The target is a coenzyme Q-binding protein COQ10 START domain-containing protein from Bacillaceae.

Target sequence: MKIYTMENSLIVNAPISEVWEFFSNPNNLAVLTPPKFKLQFVQEPPSSMLTGQRISYSLSPFPGFRTRWEGEIKEVAKLKRFIDEQQKGPFAYWRHEHLFFHNEEGTEVRDHLQYALPFGAIGTAFHPFVKGKMTEMFTYRNDKVKKIFS

Starting binder: EELFTLEEFKKIAKAFKELVKENEDNEEFDFETLSTLYQMFLIMVSYFLESAENSDDDDDEEEYEEIEEEMFEVLDKFIKLYKKLLKRKLKKKQ

The predicted pose of the binder on its target:
Amino acid sequence: MKIYTMENSLIVNAPISEVWEFFSNPNNLAVLTPPKFKLQFVQEPPSSMLTGQRISYSLSPFPGFRTRWEGEIKEVAKLKRFIDEQQKGPFAYWRHEHLFFHNEEGTEVRDHLQYALPFGAIGTAFHPFVKGKMTEMFTYRNDKVKKIFS
Amino acid sequence: EELFTLEEFKKIAKAFKELVKENEDNEEFDFETLSTLYQMFLIMVSYFLESAENSDDDDDEEEYEEIEEEMFEVLDKFIKLYKKLLKRKLKKKQ
Repeated sequence: MKIYTMENSLIVNAPISEVWEFFSNPNNLAVLTPPKFKLQFVQEPPSSMLTGQRISYSLSPFPGFRTRWEGEIKEVAKLKRFIDEQQKGPFAYWRHEHLFFHNEEGTEVRDHLQYALPFGAIGTAFHPFVKGKMTEMFTYRNDKVKKIFS
Repeated sequence: EELFTLEEFKKIAKAFKELVKENEDNEEFDFETLSTLYQMFLIMVSYFLESAENSDDDDDEEEYEEIEEEMFEVLDKFIKLYKKLLKRKLKKKQ
């Protein structure tokens, strides 16, 4: 099983407590997802993040293709990081580390994503499309966060 | 723009055909999995048609025709698998 990685980093001109509060509210996932993906929560998540919490939603990354995703929050270290892993969804493996650092310019938010695709050679061949869609999502998220905290 | 190469289209079409064939009698190969796999196949077909439309290289014409024939074979196998899954569900209701 081939494990792919993606990294993302963003400097936000705001105190770490405010940035953490925003990112640690699962409802804000909808705000940070491109509207064309039509994210819908299966069940409204709580407004705060707890270890063991499950979050389920569906989205449409391609016209005519809709998929469900359910993740579990594996760790919450307040103001430092949280980790989610896929329990059900289109990936063979998914582990996303969200890291928060204080610095002179505000708050740095880092993402370390590890994932694998199903269906062997078919999954490998589709990786450029999957990577492209995830890059689009991170770009939208970064731009949106900058506007929110501007 | 990064699409599939002709070699990649050929390999992917063969991979779809083999996967569907290997799972014709797999009881764990449910309708949701088949639907996901079929949607991925249709995405590949869409990119293939775009590649063929944008190609100006006459030397590739025979290769495009070969890959198209492979895609028709894959489509036939998806249809057969959907028929088998439907028949299996109807028998369980009896």

All structures and effects on binding described here come from computational prediction, and none has been measured.

## Trial 1: F16R

F16 sits in the binder's first helix and rests against I122 and F126, two hydrophobic residues on a target helix. With arginine in its place, the design ranks far lower than the starting binder, and the model cannot place it reliably on the target. The likely problem is that a flat, nonpolar ring has given way to a charged group that needs water or a polar partner, which neither I122 nor F126 supplies. The starting design remains the current lead.

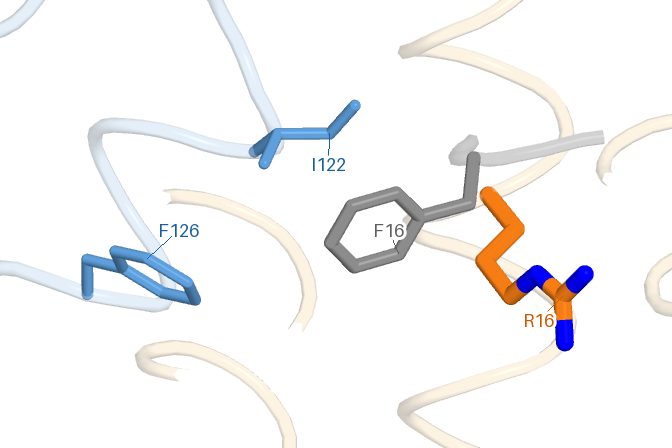
F16R beside target I122 and F126, with the old side chain in gray, the new one in orange and target residues in blue. Dashes in these pictures mark polar contacts in a single prediction; the discussion ignores those that don't recur across predictions.

## Trial 2: L19F

One turn further along the first helix, binder L19 touches target I122 and the loop residue F119. Swapping it for phenylalanine leaves the ranking about the same.

F19 keeps the contact with I122 but loses F119. Elsewhere, binder I12 picks up target F126 and binder L37 picks up target I122, while binder I43 loses F126. The larger hydrophobic side chain seems to redistribute the packing without improving it, and the swap is not kept.

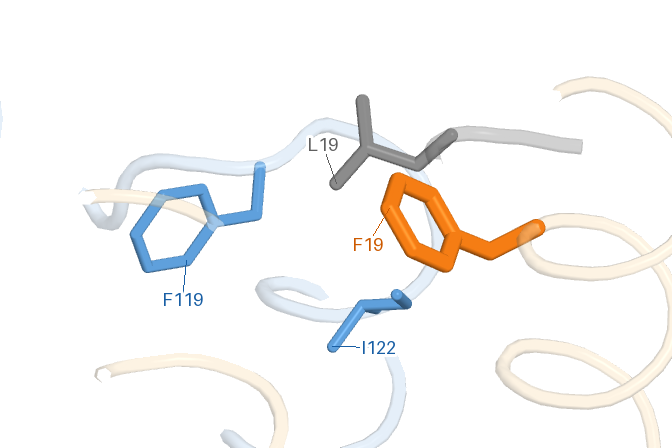
L19F with target residues F119 and I122.

## Trial 3: L37P

L37 belongs to the binder's second helix and lies against target F119. The proline variant is a poorer predicted binder, with no dependable placement on the target. Proline lacks the backbone NH that a helix uses for hydrogen bonding, and its ring crowds the preceding turn. A distortion of this contact-bearing helix is therefore a plausible cause, and L37 stays.

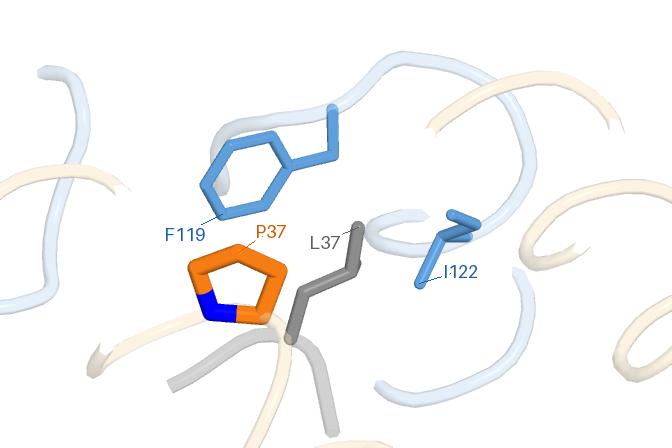
L37P with target residues F119 and I122.

## Trial 4: L37Y

The same leucine, next to target F119, now becomes tyrosine. Predicted affinity falls sharply, and the geometry of the complex becomes uncertain. Two aromatic rings can pack well together, but only if there is room for them. Tyrosine is longer and more rigid than leucine, so it probably does not fit here, and the current lead is unchanged.

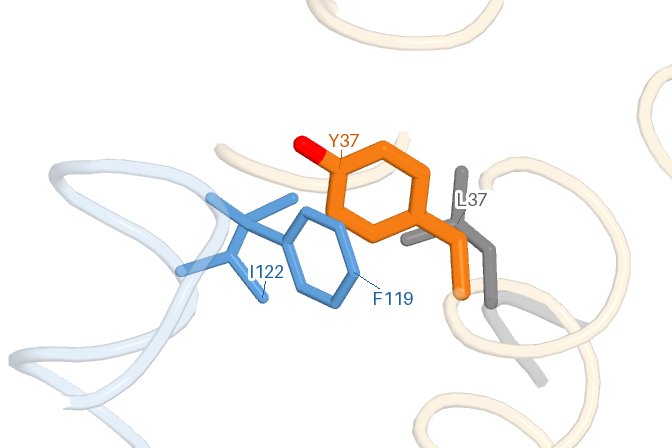
L37Y with target residues F119 and I122.

## Trial 5: E32D

E32, in the binder's second helix, has no consistent contact with the target. Changing it to aspartate keeps the negative charge and shortens the side chain by one carbon. This design ranks higher and becomes the current lead.

D32 forms a salt bridge with target K88, and binder I43 gains a contact with target F129. Since the charge is the same, the benefit probably comes from geometry: the shorter, less flexible side chain may hold its carboxylate in a better place to meet the lysine. The added hydrophobic contact may contribute as well.

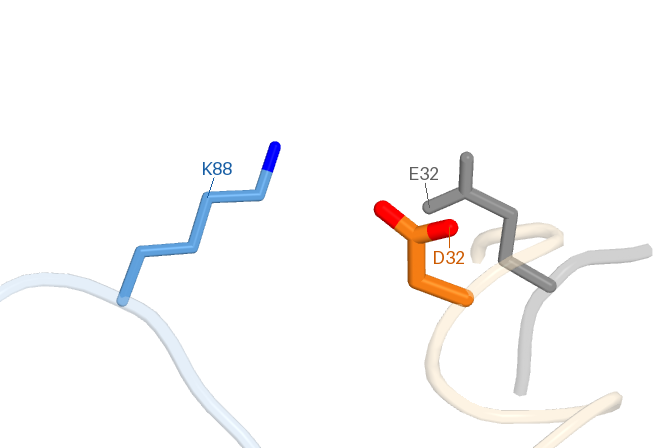
E32D with target residue K88.

## Trial 6: D32G

This swap replaces the binder aspartate that pairs with target K88 with glycine. It is predicted to be harmful. The salt bridge disappears, and G32 makes no lasting contact with the target.

That supports the idea that the charge pair is useful. Glycine also makes a helical backbone more flexible, though, so the loss cannot be assigned to the salt bridge alone. D32 is retained.

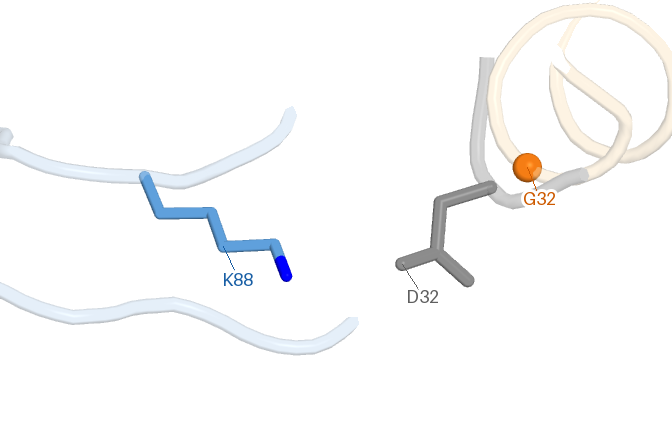
D32G with target residue K88.

## Trial 7: L37W

Binder L37, the neighbor of target F119, is replaced with tryptophan. The result ranks far worse than the current lead, and the prediction gives no trustworthy arrangement of the two proteins. Tryptophan offers plenty of hydrophobic surface, but its double ring needs a lot of space. Taken with the tyrosine result, this suggests that position 37 is too cramped for a large aromatic, and the swap is dropped.

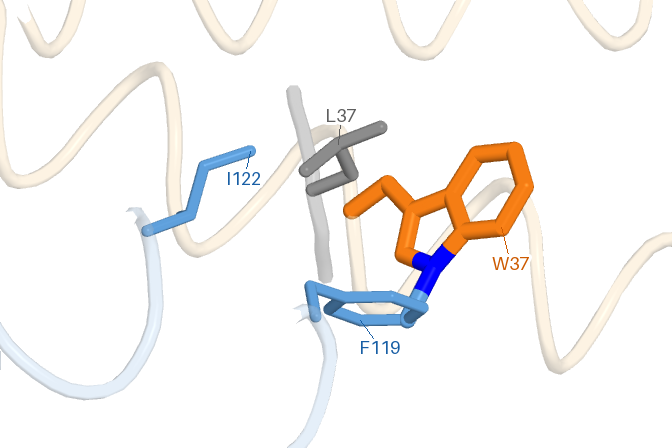
L37W with target residues F119 and I122.

## Trial 8: F16Y+T36D

In the current lead, binder F16 touches target I122 and F126, while T36 in the binder's second helix touches target F119. With both swaps, predicted affinity falls, and the binder's position is too uncertain to read new contacts from.

Each swap adds polarity next to nonpolar target residues: a hydroxyl on the ring at 16 and a negative charge at 36. Either could be costly to shield from water. Neither is tested alone, so their effects cannot be separated, and both are discarded.

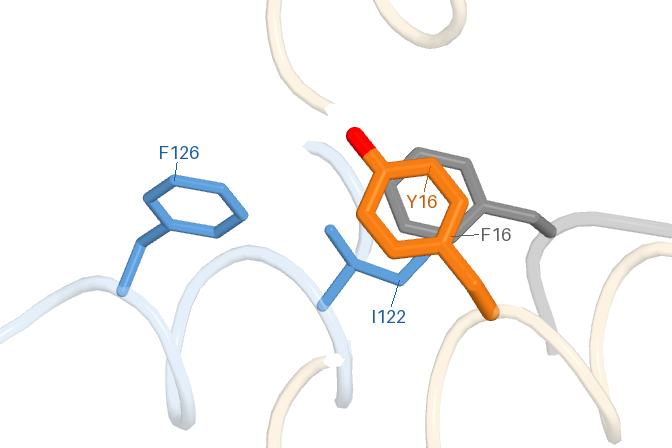
The F16Y swap with target residues I122 and F126.

## Trial 9: A15V+I43K

A15, in the binder's first helix, sits against target I122. I43, in the second, meets target F126 and F129. The double variant is a much poorer predicted binder, and the model finds no convincing way to seat it.

Lysine would bring a positive charge among aromatic rings where isoleucine offers a compact, greasy surface. Valine is bulkier than alanine and less comfortable in a helix, so it could cause trouble too. The trial does not say which matters more, and the current lead keeps A15 and I43.

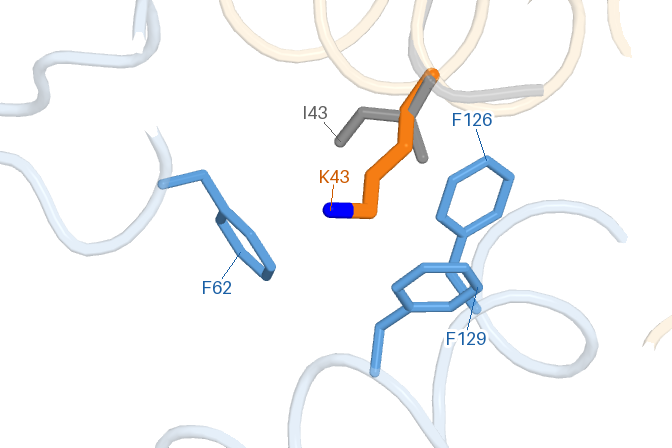
The I43K swap, with the variant laid onto the earlier design's pose, near target F62, F126 and F129.

## Trial 10: A15G

Here binder A15 changes on its own, losing the methyl group that touches target I122. The design ranks lower, and G15 only grazes I122. Even a single methyl group can be a useful piece of an interface when it fills a small gap. Alanine also favors a helix much more than glycine does, so both packing and helix stability may suffer. The alanine stays.

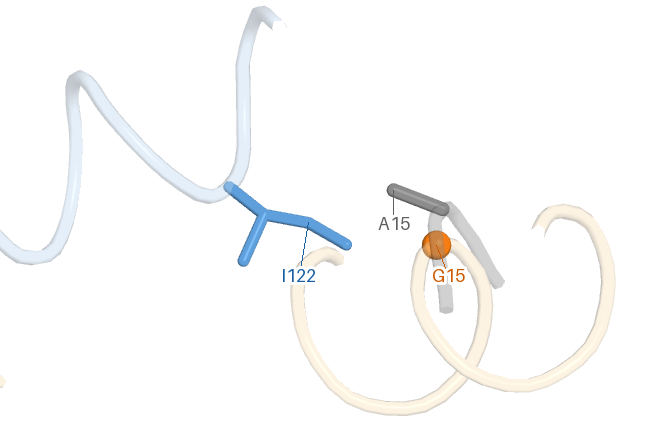
A15G with target residue I122.

## Trial 11: L37A

This trial trims binder L37, which contacts target F119, down to alanine. Predicted affinity rises substantially, and the variant takes over as the current lead, carrying D32 with it.

A37 still touches F119, and binder F29, in a loop, now reaches F119 too. A reasonable reading is that leucine takes up too much room, and that removing its bulk lets the target ring settle among the surrounding binder residues. This fits the whole series at 37: tyrosine and tryptophan add bulk, proline disturbs the helix, and alanine is both small and helix-friendly. A residue that makes a contact can still be too large for its site.

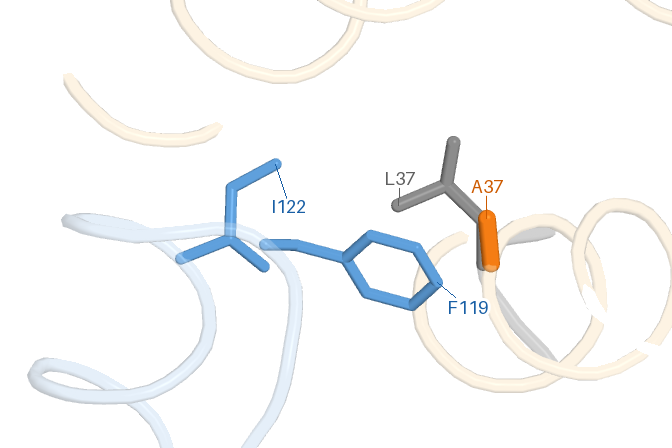
L37A with target residues F119 and I122.

## Trial 12: E1Q

E1 is the binder's N-terminal residue, in a loop with no regular target contact. Replacing it with glutamine removes a negative charge and is predicted to be harmless, with no clear gain either. Q1 also stays clear of the target, which is probably why the charge makes so little difference. The current lead keeps E1.

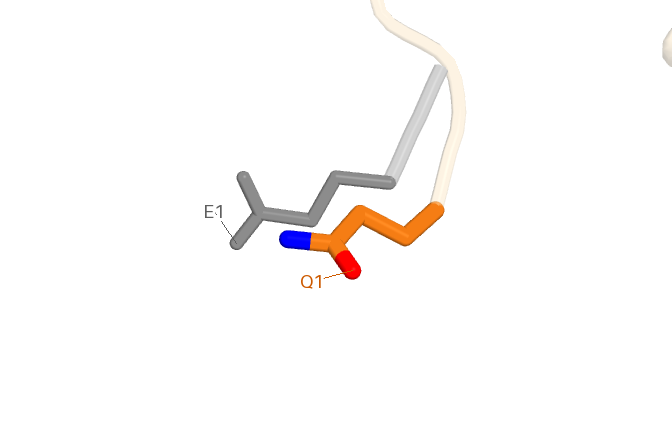
E1Q, with no target residue close enough to be drawn.

## Trial 13: A15Y

Binder A15, whose methyl group meets target I122, now becomes tyrosine. This variant ranks far lower, and its binding mode is unresolved. A large ring probably cannot fit where the binder's first helix passes so close to the target. With glycine also ranking below alanine, position 15 appears to have a narrow size preference, and the swap is rejected.

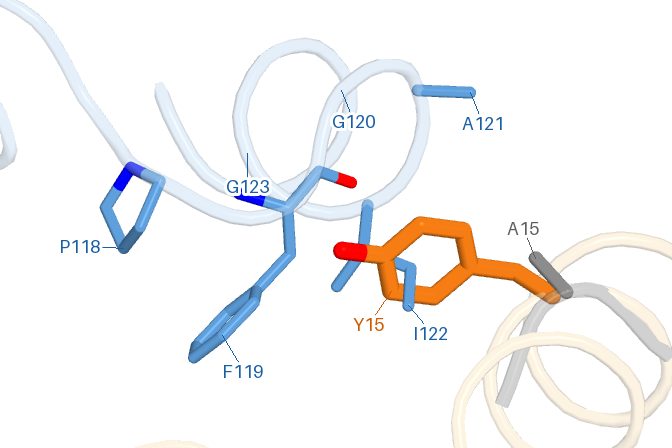
A15Y, with the variant laid onto the earlier design's pose, near target residues P118 to G123, including I122.

## Trial 14: Y47V

Y47, further along the binder's second helix, leans on target F129. With valine there, predicted affinity is essentially unchanged.

V47 still contacts F129, and binder F4 shifts its contact from target F126 to F129. The tyrosine's ring and hydroxyl therefore look dispensable, perhaps because a smaller hydrophobic group suffices or because F4 compensates. With nothing gained, Y47 stays in the current lead.

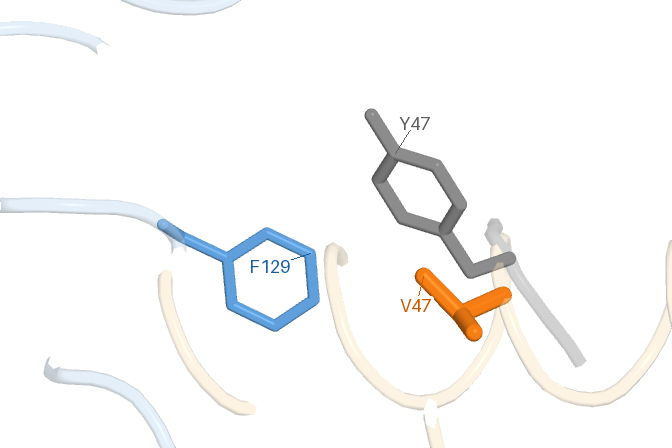
Y47V with target residue F129.

## Trial 15: Q39R

Q39, in the binder's second helix, lies against the target loop residue F65 and hydrogen-bonds to the backbone of target R66. The arginine variant ranks worse and is not kept.

R39 preserves both interactions, so the contacts do not explain the drop. One possibility is that its positive charge is unwelcome near target R66, and another is that such a long polar side chain suits the aromatic surface poorly.

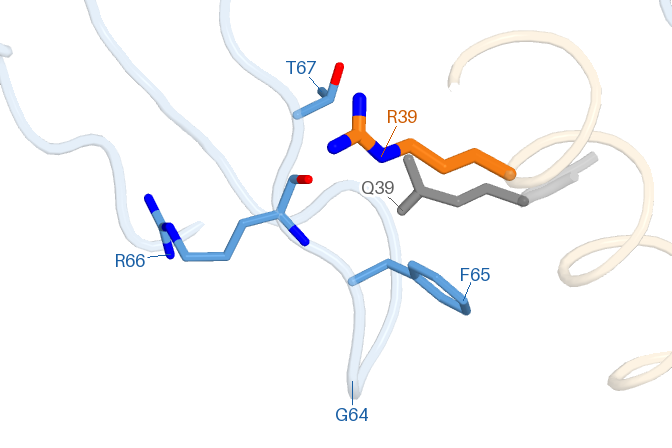
Q39R with target residues G64, F65, R66 and T67.

## Trial 16: F4W+Q39A

F4, in the binder's N-terminal loop, touches target A125 and F126. Binder Q39 has its contact with target F65 and its hydrogen bond to the R66 backbone. Together, the two swaps give a better predicted binder, which becomes the current lead.

W4 keeps the F126 contact and hydrogen-bonds to the backbone of A125, something tryptophan's ring NH allows and phenylalanine's ring does not. A39 gives up the bond to R66 but touches target F62 as well as F65, perhaps because a small nonpolar residue lets that loop lie closer. Both changes make chemical sense, but neither is tested alone, so the credit belongs to the pair.

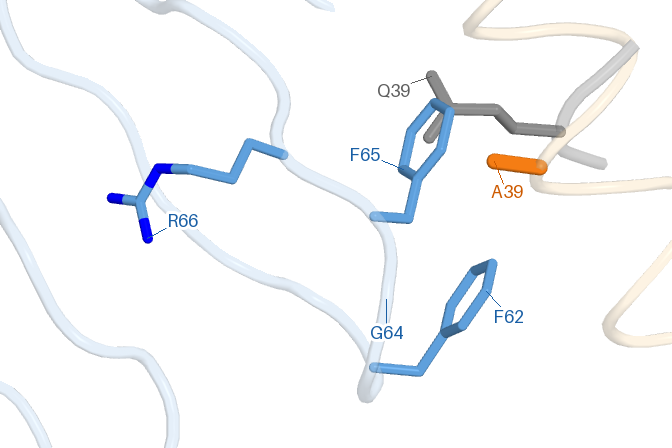
The Q39A swap with target residues F62, G64, F65 and R66.

## The final design

The best design overall is F4W+E32D+L37A+Q39A. It ranks far higher than the starting binder, and its interface is predicted with confidence.

Final binder: EELWTLEEFKKIAKAFKELVKENEDNEEFDFDTLSTAYAMFLIMVSYFLESAENSDDDDDEEEYEEIEEEMFEVLDKFIKLYKKLLKRKLKKKQ

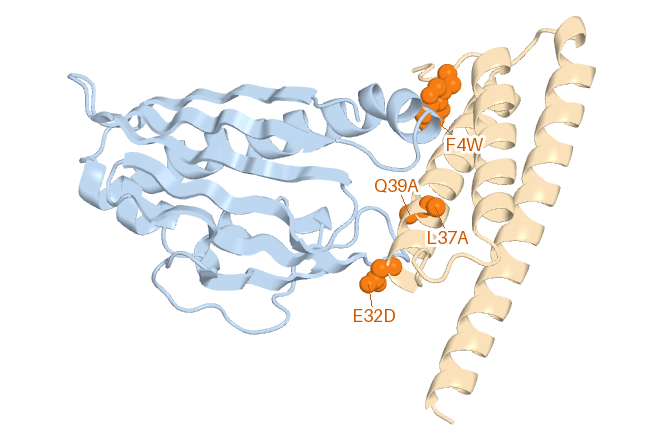
The whole final complex, with the target in pale blue, the binder in pale orange and the side chains that differ from the start as orange spheres.

## What this target wants

The predictions favor a mostly hydrophobic binder face fitted closely around the target's I122 to F129 helix and the loop residues F62, F65 and F119. On the binder's first helix, I12 covers target A125, A15 meets I122, F16 spans I122 and F126, and L19 spans F119 and I122. Phenylalanine at 16 and alanine at 15 fare best among the residues tried, while 19 accepts either leucine or phenylalanine.

Target F119 is also surrounded by binder F29, T33, T36, A37 and M40, and the clearest gain comes from making 37 small. Binder M40 and I43 add nonpolar contact with target F126, and I43 also reaches F62 and F129. Position 47, beside F129, tolerates tyrosine or valine. Tryptophan at 4, hydrogen-bonded to the target's A125 backbone, and alanine at 39, against F62 and F65, are favored in combination.

Aspartate is preferred at binder position 32. Its salt bridge is with target K88 when first introduced and with R68 in the final model, so the exact partner is less certain than the preference for a short acidic side chain.

The predictions argue against large aromatics at 15 and 37, proline at 37, glycine at 15 and 32, and arginine at 16 and 39. Charges at 36 and 43 and tyrosine at 16 are also suspect, although that evidence comes only from paired swaps.